A minibinder for a bacterial cyclic nucleotide-binding domain-containing protein

Target sequence: MFTLAGADASQYDFNHMLPGPYDLIPSSALRPLSGAVGDVVFHQGGSTHGLYVVQTGRVHLERVGPDGERFIIHRAQAGTSFAEASVFSEVYHCDAVCVEAGALIRIDKAAVLAAFADPAFARAYGRQAAQQIQAQRQMLEIVGIRLAEDRVMAGLVAGLLEGSVVEFAARLQLSHEATYRALRKLVQDGRVKNPARGIYHLRP

Starting binder sequence: MPSLLSEEEFEELMEEQLDQLLYIKERFKRAAAGNGGDDDKERIAVFRQQFQHLLQQLQQLFALFQQLRRSR

Structure prediction before any mutation:
């Protein structure tokens, strides 16, 4: 048995690590892309071509409101996928913008549709999609909390503070000032520990 | 290998997600209408846009599974 030396994926962190069920898609249907900060992956209203997996970097899904305001409706991190519903739509309903430079994989919608001939793929796809919807529903519920201290606490319980209080505040739709004020209050009340700058842990 | 959801289990899960989403919308509408504090017009707009996005995703997923069921 002979493999191509040097071109072998044995040293690559390559498409072998796609999240299921997409690890079952033939590599001929995978389209690697790279993105710099500010690059637009797809535009609101653009014709759909497929869904994407973030290998490295970070992508925001953004929608333009009637007055031209831009809203971040979803944040896609490395190891996750986005735009799954585009497989079954003719147009994208939001912009997708790279906010941290990295690598993406586009999975062509035709290949995803063909994979649905396998009922095991269809069930795994549906299960993963439902889990993603549950996670997005949780974020929606948190954004809906009116009081800043309660929203910050809910965000901490949900594990949304991942090393940047600035980013945490943005996810909660809360100013930096209000976020730090709520965190300080939670520490004062004994609900949260602050062992180091930017590090906050829940207390039992 | 993790077990796969049946079509019936998937439909029940998706109906539950829709019910929960509509419940969250109704609670949010009551809280925003209360004027208890909110001058938080930007947060309300973000919520509305995220709600619309998620609802569209859910509707597309329902449509997919109805098409797959009919093709059997």
């Amino acid at each position: 048995m002979f493999t191509l030396a040097g071109a072998d994926a044995s040293q690559y962190d390559f498409n072998h690590m796609l999240p299921g069920p997409y690890d079952l898609i033939p590599s001929s249907a995978l389209r690697p892309l790279s993105g710099a900060v500010g690059d637009v992956v797809f535009h609101q209203g653009g014709s759909t071509h497929g869904l994407y997996v973030v290998q490295t970097g970070r992508v925001h899904l953004e929608r333009v409101g009637p007055d031209g305001e831009r809203f971040i409706i979803h944040r896609a991190q490395a190891g996750t996928s986005f735009a799954e519903a585009s497989v079954f739509s003719e147009v994208y309903h939001c912009d997708a913008v790279c906010v941290e430079a990295g690598a993406l994989i586009r999975i062509d919608k035709a290949a995803v549709l063909a994979a649905f001939a396998d009922p095991a793929f269809a069930r795994a796809y549906g299960r993963q999609a439902a889990q993603q919807i549950q996670a997005q529903r949780q974020m929606l519920e948190i954004v809906g909390i009116r009081l800043a201290e309660d929203r910050v606490m809910a965000g901490l319980v949900a594990g949304l503070l991942e090393g940047s209080v600035v980013e945490f505040a943005a996810r909660l739709q809360l100013s930096h000032e209000a976020t730090y004020r709520a965190l300080r209050k939670l520490v004062q009340d004994g609900r949260v520990k602050n062992p180091a700058r930017g590090i906050y842990h829940l207390r039992p | 290998m993790p077990s796969l959801l049946s079509e019936e289990e998937f439909e029940e899960l998706m109906e539950e997600q829709l019910d929960q989403l509509l419940y969250i919308k109704e609670r949010f509408k009551r809280a925003a209408a209360g004027n208890g504090g909110d001058d938080d017009k930007e947060r309300i707009a973000v919520f509305r846009q995220q709600f619309q996005h998620l609802l569209q995703q859910l509707q597309q997923l329902f449509a997919l599974f109805q098409q797959l069921r009919r093709s059997r």

All structures and effects on binding described here were computed, and none was tested by experiment.

Trial 1 applied Q49->M + L58->E + L64->I to the starting binder, the initial reference. Q49 had hydrogen-bonded to target R63, L58 had touched target I133, and L64 had rested against target F88, F116 and Y125. Once these edits were adopted, predicted binding was looser. I64 kept its partners and E58 formed a salt bridge with target R137, but M49 could not hydrogen-bond to R63, and binder contacts with target G126 and R127 disappeared. The losses apparently outweighed the new ion pair.

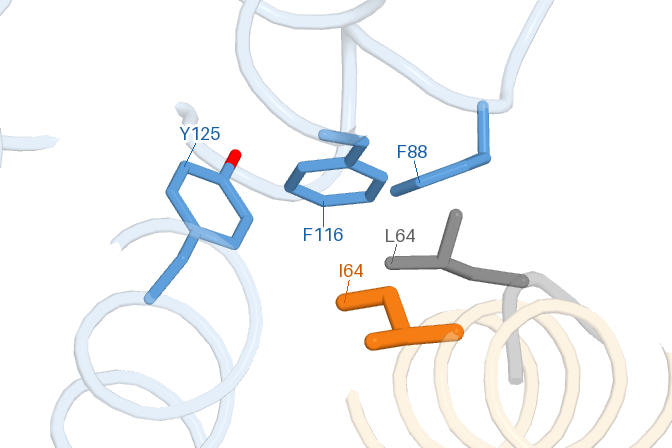
L64->I beside target F88, F116 and Y125, with the old side chain gray, the new one orange and target residues blue. In every panel, a dashed line is a polar contact in that particular model; the text follows the consensus of the predictions, so the two can differ.

Trial 2 made H53->V + L64->Y. H53 had lain against target I73, and L64 in the target's aromatic patch. The edits likely disfavored complex formation. V53 no longer reached I73, Y64 exchanged target Y125 for L113, and binder Q50 lost its hydrogen bond to the backbone of target I72. Both substitutions may have disturbed the fit.

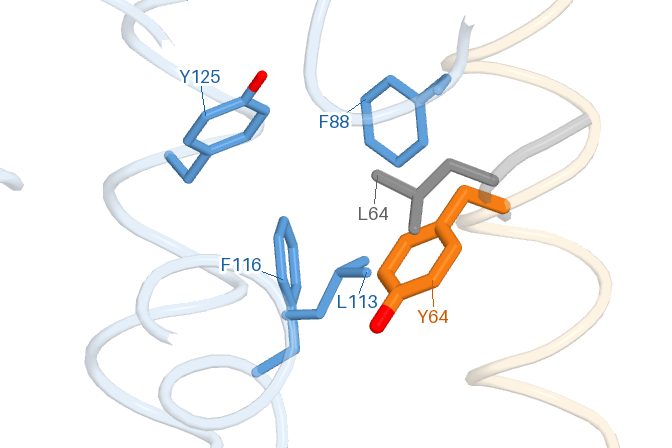
L64->Y with target F88, L113, F116 and Y125.

Trial 3 combined R43->N + F47->I + Q60->A. R43 had hydrogen-bonded to the backbone of target V143 and G144, F47 had covered those residues and target L140, and Q60 had touched target A85. The modeled interface was much less stable, with no reliable binding arrangement. Shortening the neighboring R43 and F47 may have stripped that patch of both polar and nonpolar support.

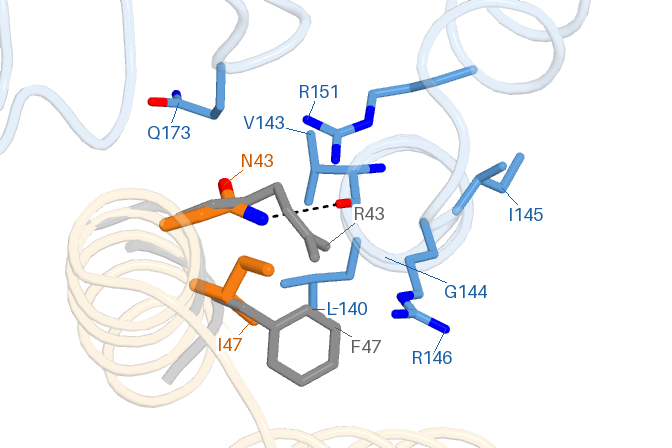
R43->N and F47->I near target L140, V143 and G144.

Trial 4 introduced Q20->N + V46->F. Q20 had contacted target R137, and V46 target F71 and Q173. With these edits present, the binder's predicted hold stayed about the same, and the reference was retained. Both positions kept their partners, and F46 also reached target V143. Binder Q60 gained a hydrogen bond to target H93 while binder R43 lost its bond to G144, so gains and losses may have canceled.

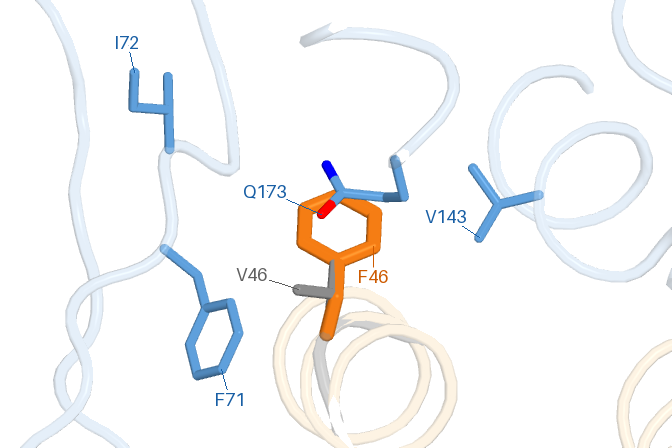
V46->F with target F71, V143 and Q173.

Trial 5 made L21->R + R43->D. L21 had grazed target R137 and L140, while R43 had bonded to the target backbone near target R151. Predicted binding went down sharply, and the complex could not be modeled with confidence. Aspartate removed a possible repulsion from R151 but could not donate arginine's hydrogen bonds, and R21 may have been repelled by R137.

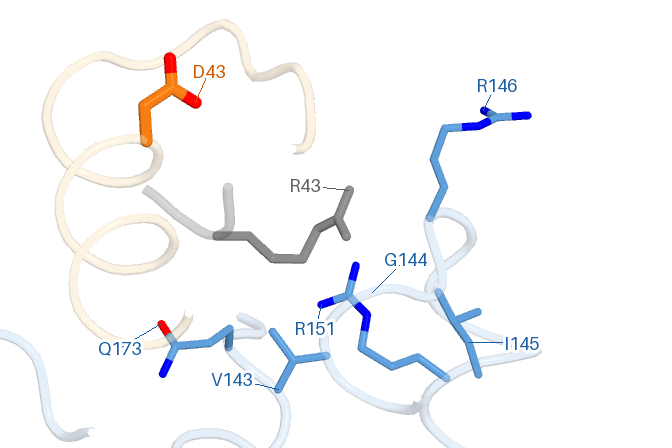
R43->D laid onto the reference pose, near target V143, G144 and R151.

Trial 6 assessed A45->W + F51->V. A45 had touched target F71, and F51 target L140. The variant fell far below the reference in predicted binding. W45 spread over target R63 through P66 as well as F71, but V51 scarcely reached L140, and binder R43 lost much of its grip. The added surface apparently could not offset these losses.

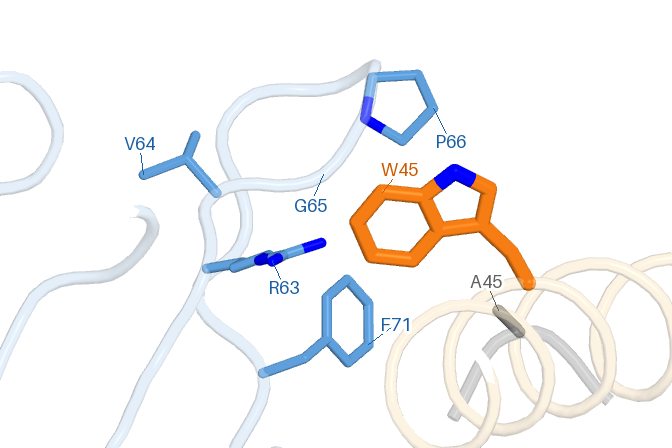
A45->W with target R63, V64, G65, P66 and F71.

Trial 7 combined L13->I + L58->F + L61->A. The leucines had met target A130, I133 and the Y125/A129 pair, respectively. With the edits adopted, predicted binding was far looser, and no dependable pose emerged. Alanine may have left a cavity while phenylalanine crowded the same target helix.

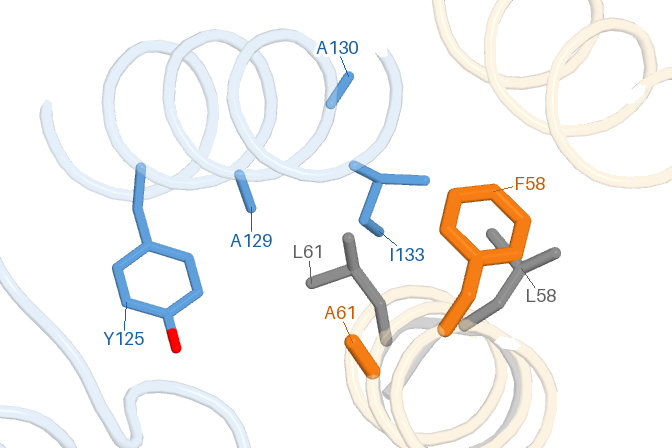
L61->A and L58->F laid onto the reference pose, beside target Y125, A129, A130 and I133.

Trial 8 made F28->T + F51->I. F28 had rested on target G144, and F51 on target L140. The pair likely disfavored complex formation strongly, leaving the binder's placement uncertain. Smaller, branched side chains probably could not replace the broad rings, particularly over the flat surface that a glycine exposes.

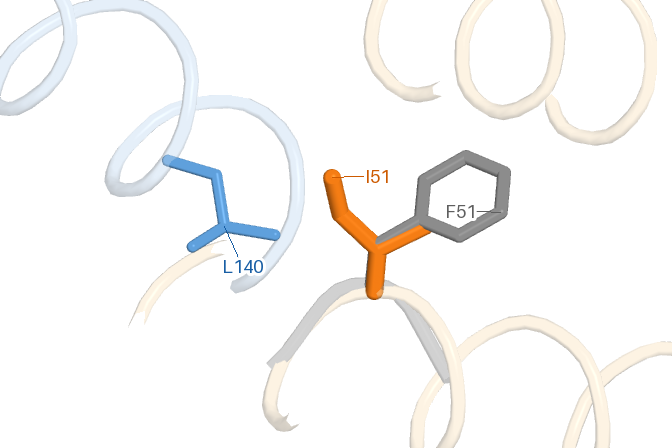
F51->I beside target L140.

Trial 9 introduced L5->M + L61->K. L5 had touched target R127, and L61 target Y125 and A129. The resulting interface was predicted to be much less stable. M5 made no lasting contact, while K61 left Y125 and lay against target A129 and I133. Placing a charge on this nonpolar surface was probably costly.

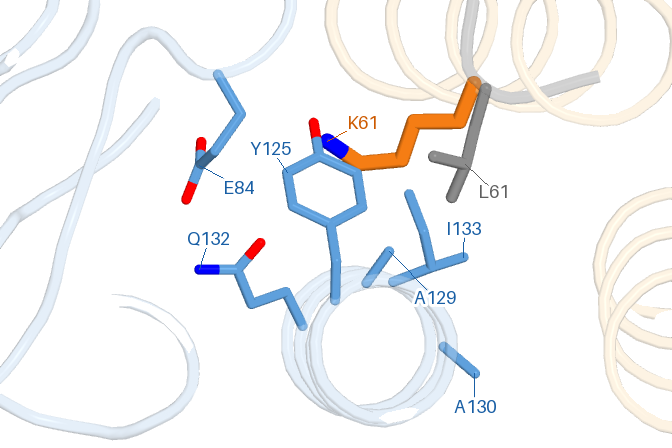
L61->K with target Y125, A129 and I133.

Trial 10 made L4->V + I24->F. L4 had contacted target A120, R123 and A124, and I24 target R137 and E141. With both edits present, the modeled hold loosened. V4 kept only R123 and F24 only E141, suggesting that a larger side chain did not necessarily cover more of the target.

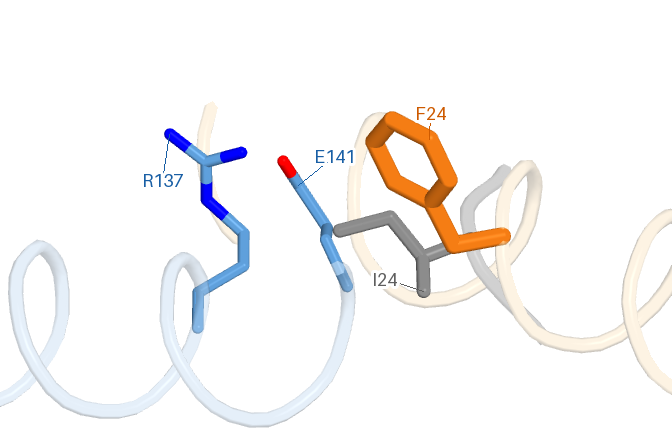
I24->F with target R137 and E141.

Trial 11 combined L5->H + E42->A + Q57->R. L5 had touched target R127, whereas E42 had only brushed target F71, and Q57 target E84 and Q136. Predicted binding went up, and this variant became the reference for subsequent trials. The long R57 side chain lay along target Q132 and hydrogen-bonded to it, and binder L61 gained contact with target I133. H5 and A42 had no persistent partners. Arginine's reach offered a plausible explanation, although no variant isolated it.

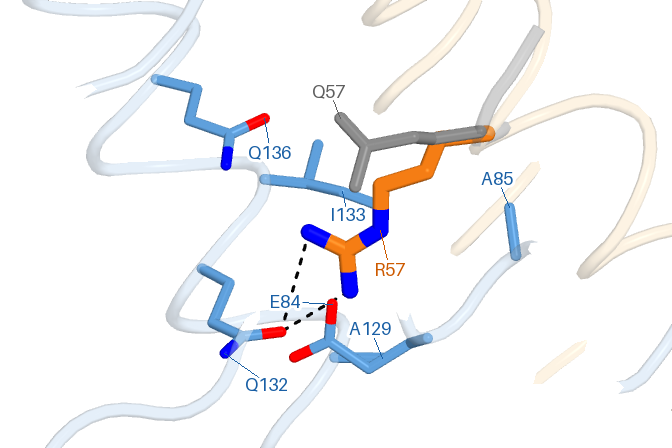
Q57->R with target E84, Q132 and Q136.

Trial 12 assessed S6->R + R43->M + F65->V. S6 had lacked a regular partner, R43 had bonded to the backbone of target V143 and G144, and F65 had covered target A122 and G126. The variant was predicted to underperform the reference by a wide margin. M43 touched target R146 without hydrogen bonding, V65 lost its contacts, and R6 approached the like-charged target R123. Each could have contributed.

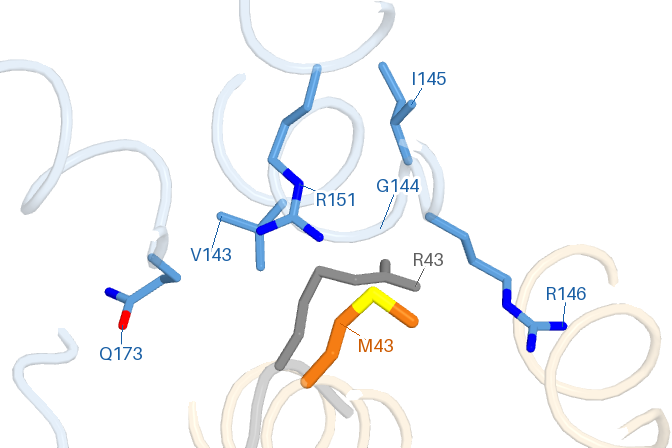
R43->M with target V143, G144 and R146.

Trial 13 made F10->M + R43->Y. F10 had rested on target G126, and R43 had held the V143/G144 backbone. Once these edits were adopted, modeled binding was looser. M10 kept G126 and added target R127. Y43 retained a hydrogen bond to G144 and lay against target I145 and R146, but left V143. Tyrosine thus seemed only a partial substitute for arginine.

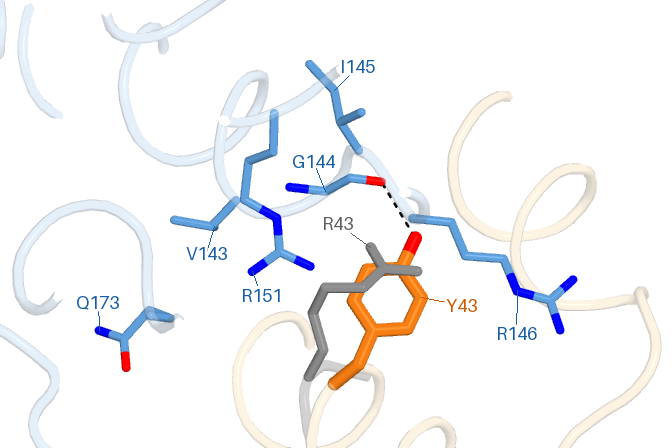
R43->Y with target V143, G144, I145 and R146.

Trial 14 combined L21->E + I24->W + V46->N. L21 had skimmed target R137 and L140, I24 had met target R137 and E141, and V46 target F71 and Q173. The edits likely disfavored complex formation severely, and no trustworthy pose was found. Asparagine may have suited F71 less well than valine or phenylalanine, and tryptophan may have been too bulky.

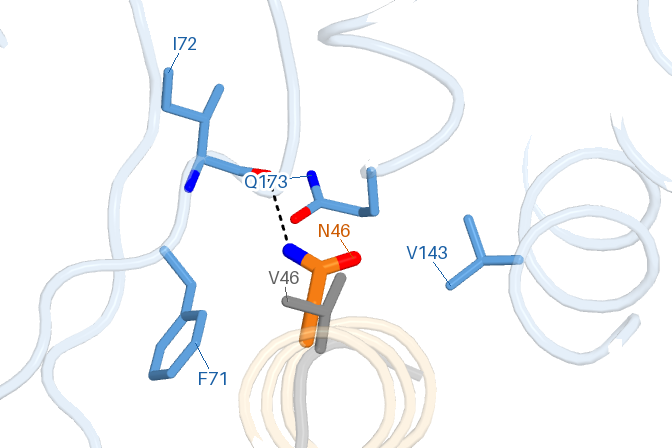
V46->N near target F71 and Q173.

Trial 15 introduced F10->L + L21->I + D40->L. F10 had covered target G126, L21 had been marginal to the interface, and D40 had lacked a steady partner. The computed interface was far less stable. L10 shifted to target R123 and R127, I21 touched target R137, and L40 remained unengaged. Binder R43 lost its V143 contact and G144 hydrogen bond, but the contacts did not clearly explain so large a decline.

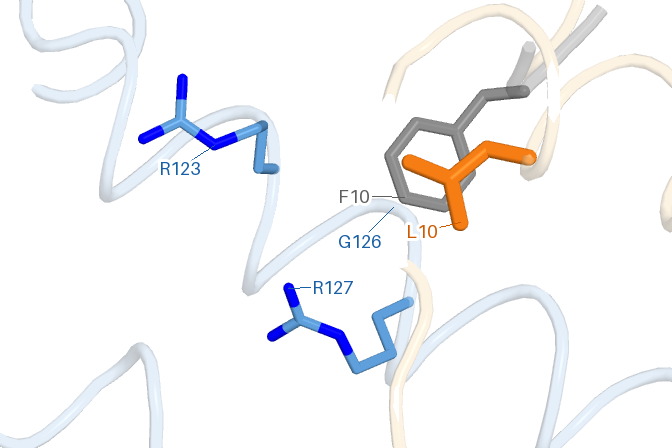
F10->L with target R123, G126 and R127.

Trial 16 made S3->D + Q20->L + R43->E. S3 had no stable contact in this reference, Q20 had touched target R137, and R43 had bonded to the target backbone. With these edits present, the predicted hold loosened greatly, and the binder's position was unresolved. As with aspartate, any attraction to target R151 apparently failed to replace hydrogen-bond donation.

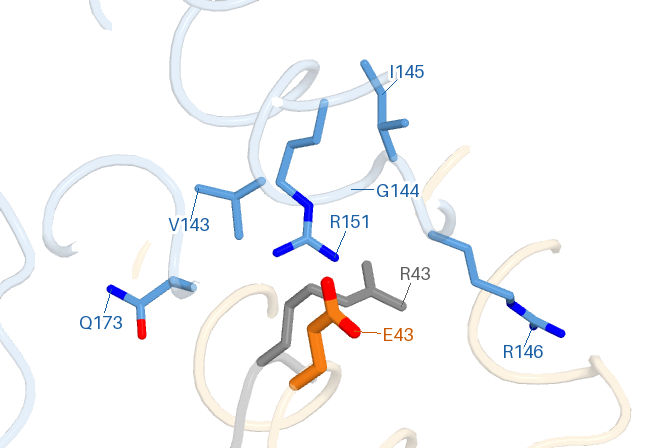
R43->E laid onto the reference pose, near target V143, G144 and R151.

Trial 17 paired G34->L + R43->K. G34 had just reached target R146, and R43 had engaged target V143, G144 and Q173. Predicted binding went down steeply. L34 found no lasting partner, and K43 stayed near the like-charged target R151 without making the backbone bonds. Arginine's flat guanidinium group, with its several donors, seemed to matter more than its charge, although losing the glycine could also have hurt.

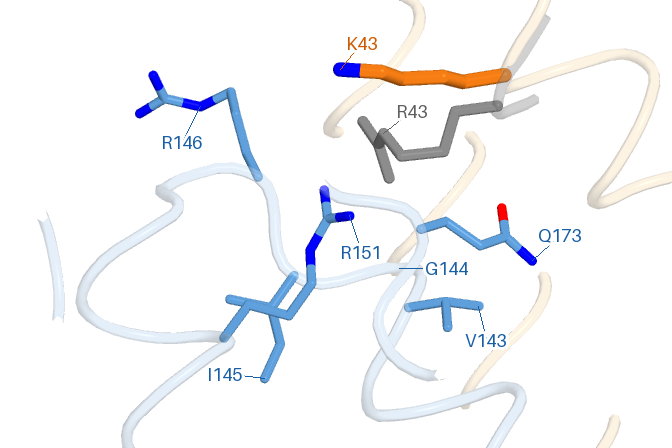
R43->K with target V143, G144, R151 and Q173.

Trial 18 assessed L4->H + L54->I. L4 no longer had a steady contact, while L54 had lain against target I133, Q136 and R137. The variant was predicted to outperform the reference and replaced it. H4 remained free, and I54 exchanged I133 for target L140. The branched isoleucine may have fitted this stretch of helix better, though the edits were not separated.

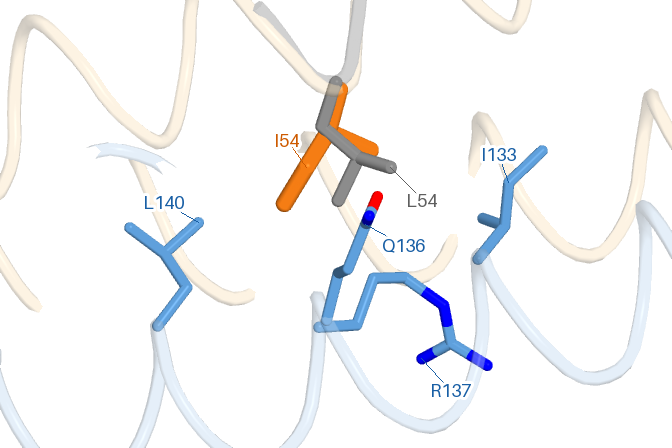
L54->I with target I133, Q136, R137 and L140.

The best design overall carried L4->H + L5->H + E42->A + L54->I + Q57->R, and its predicted binding was far better than that of the starting binder. In its confidently modeled interface, R57 hydrogen-bonded to target Y125 and touched target I133, so its earlier pairing with Q132 was not a fixed feature.

Final binder sequence: MPSHHSEEEFEELMEEQLDQLLYIKERFKRAAAGNGGDDDKARIAVFRQQFQHILQRLQQLFALFQQLRRSR

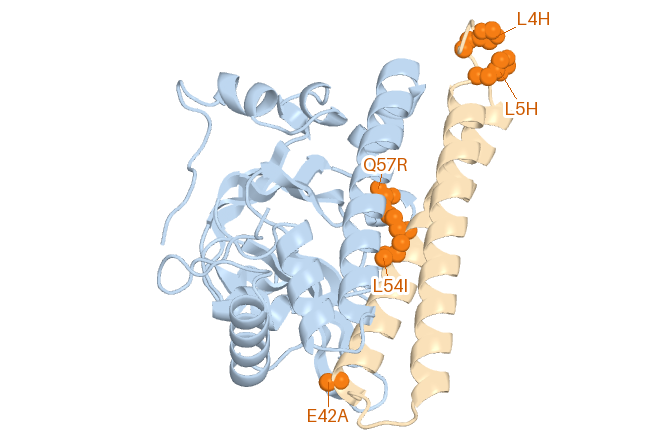
The final complex, with the target pale blue, the binder pale orange and side chains that differ from the start as orange spheres.

The predictions favored a largely nonpolar binder face along the target helix running from A122 to G144. This comprised aromatic rings at binder positions 10, 28, 47, 51 and 65, and aliphatic side chains at I24, I54, L58 and L61, with L64 against the target's aromatic patch. Binder position 46, facing target F71, tolerated valine or phenylalanine. Among polar groups, the preferred designs kept binder R43 on the V143/G144 backbone, Q50 on the backbone of target I72 and R27 paired with target E141, and added a long hydrogen-bond donor at position 57.

The predictions argued against replacing binder R43, even with lysine, against shrinking the interface phenylalanines, and against a small or charged residue at binder position 61. Because every trial combined edits, these preferences remained inferences rather than isolated effects.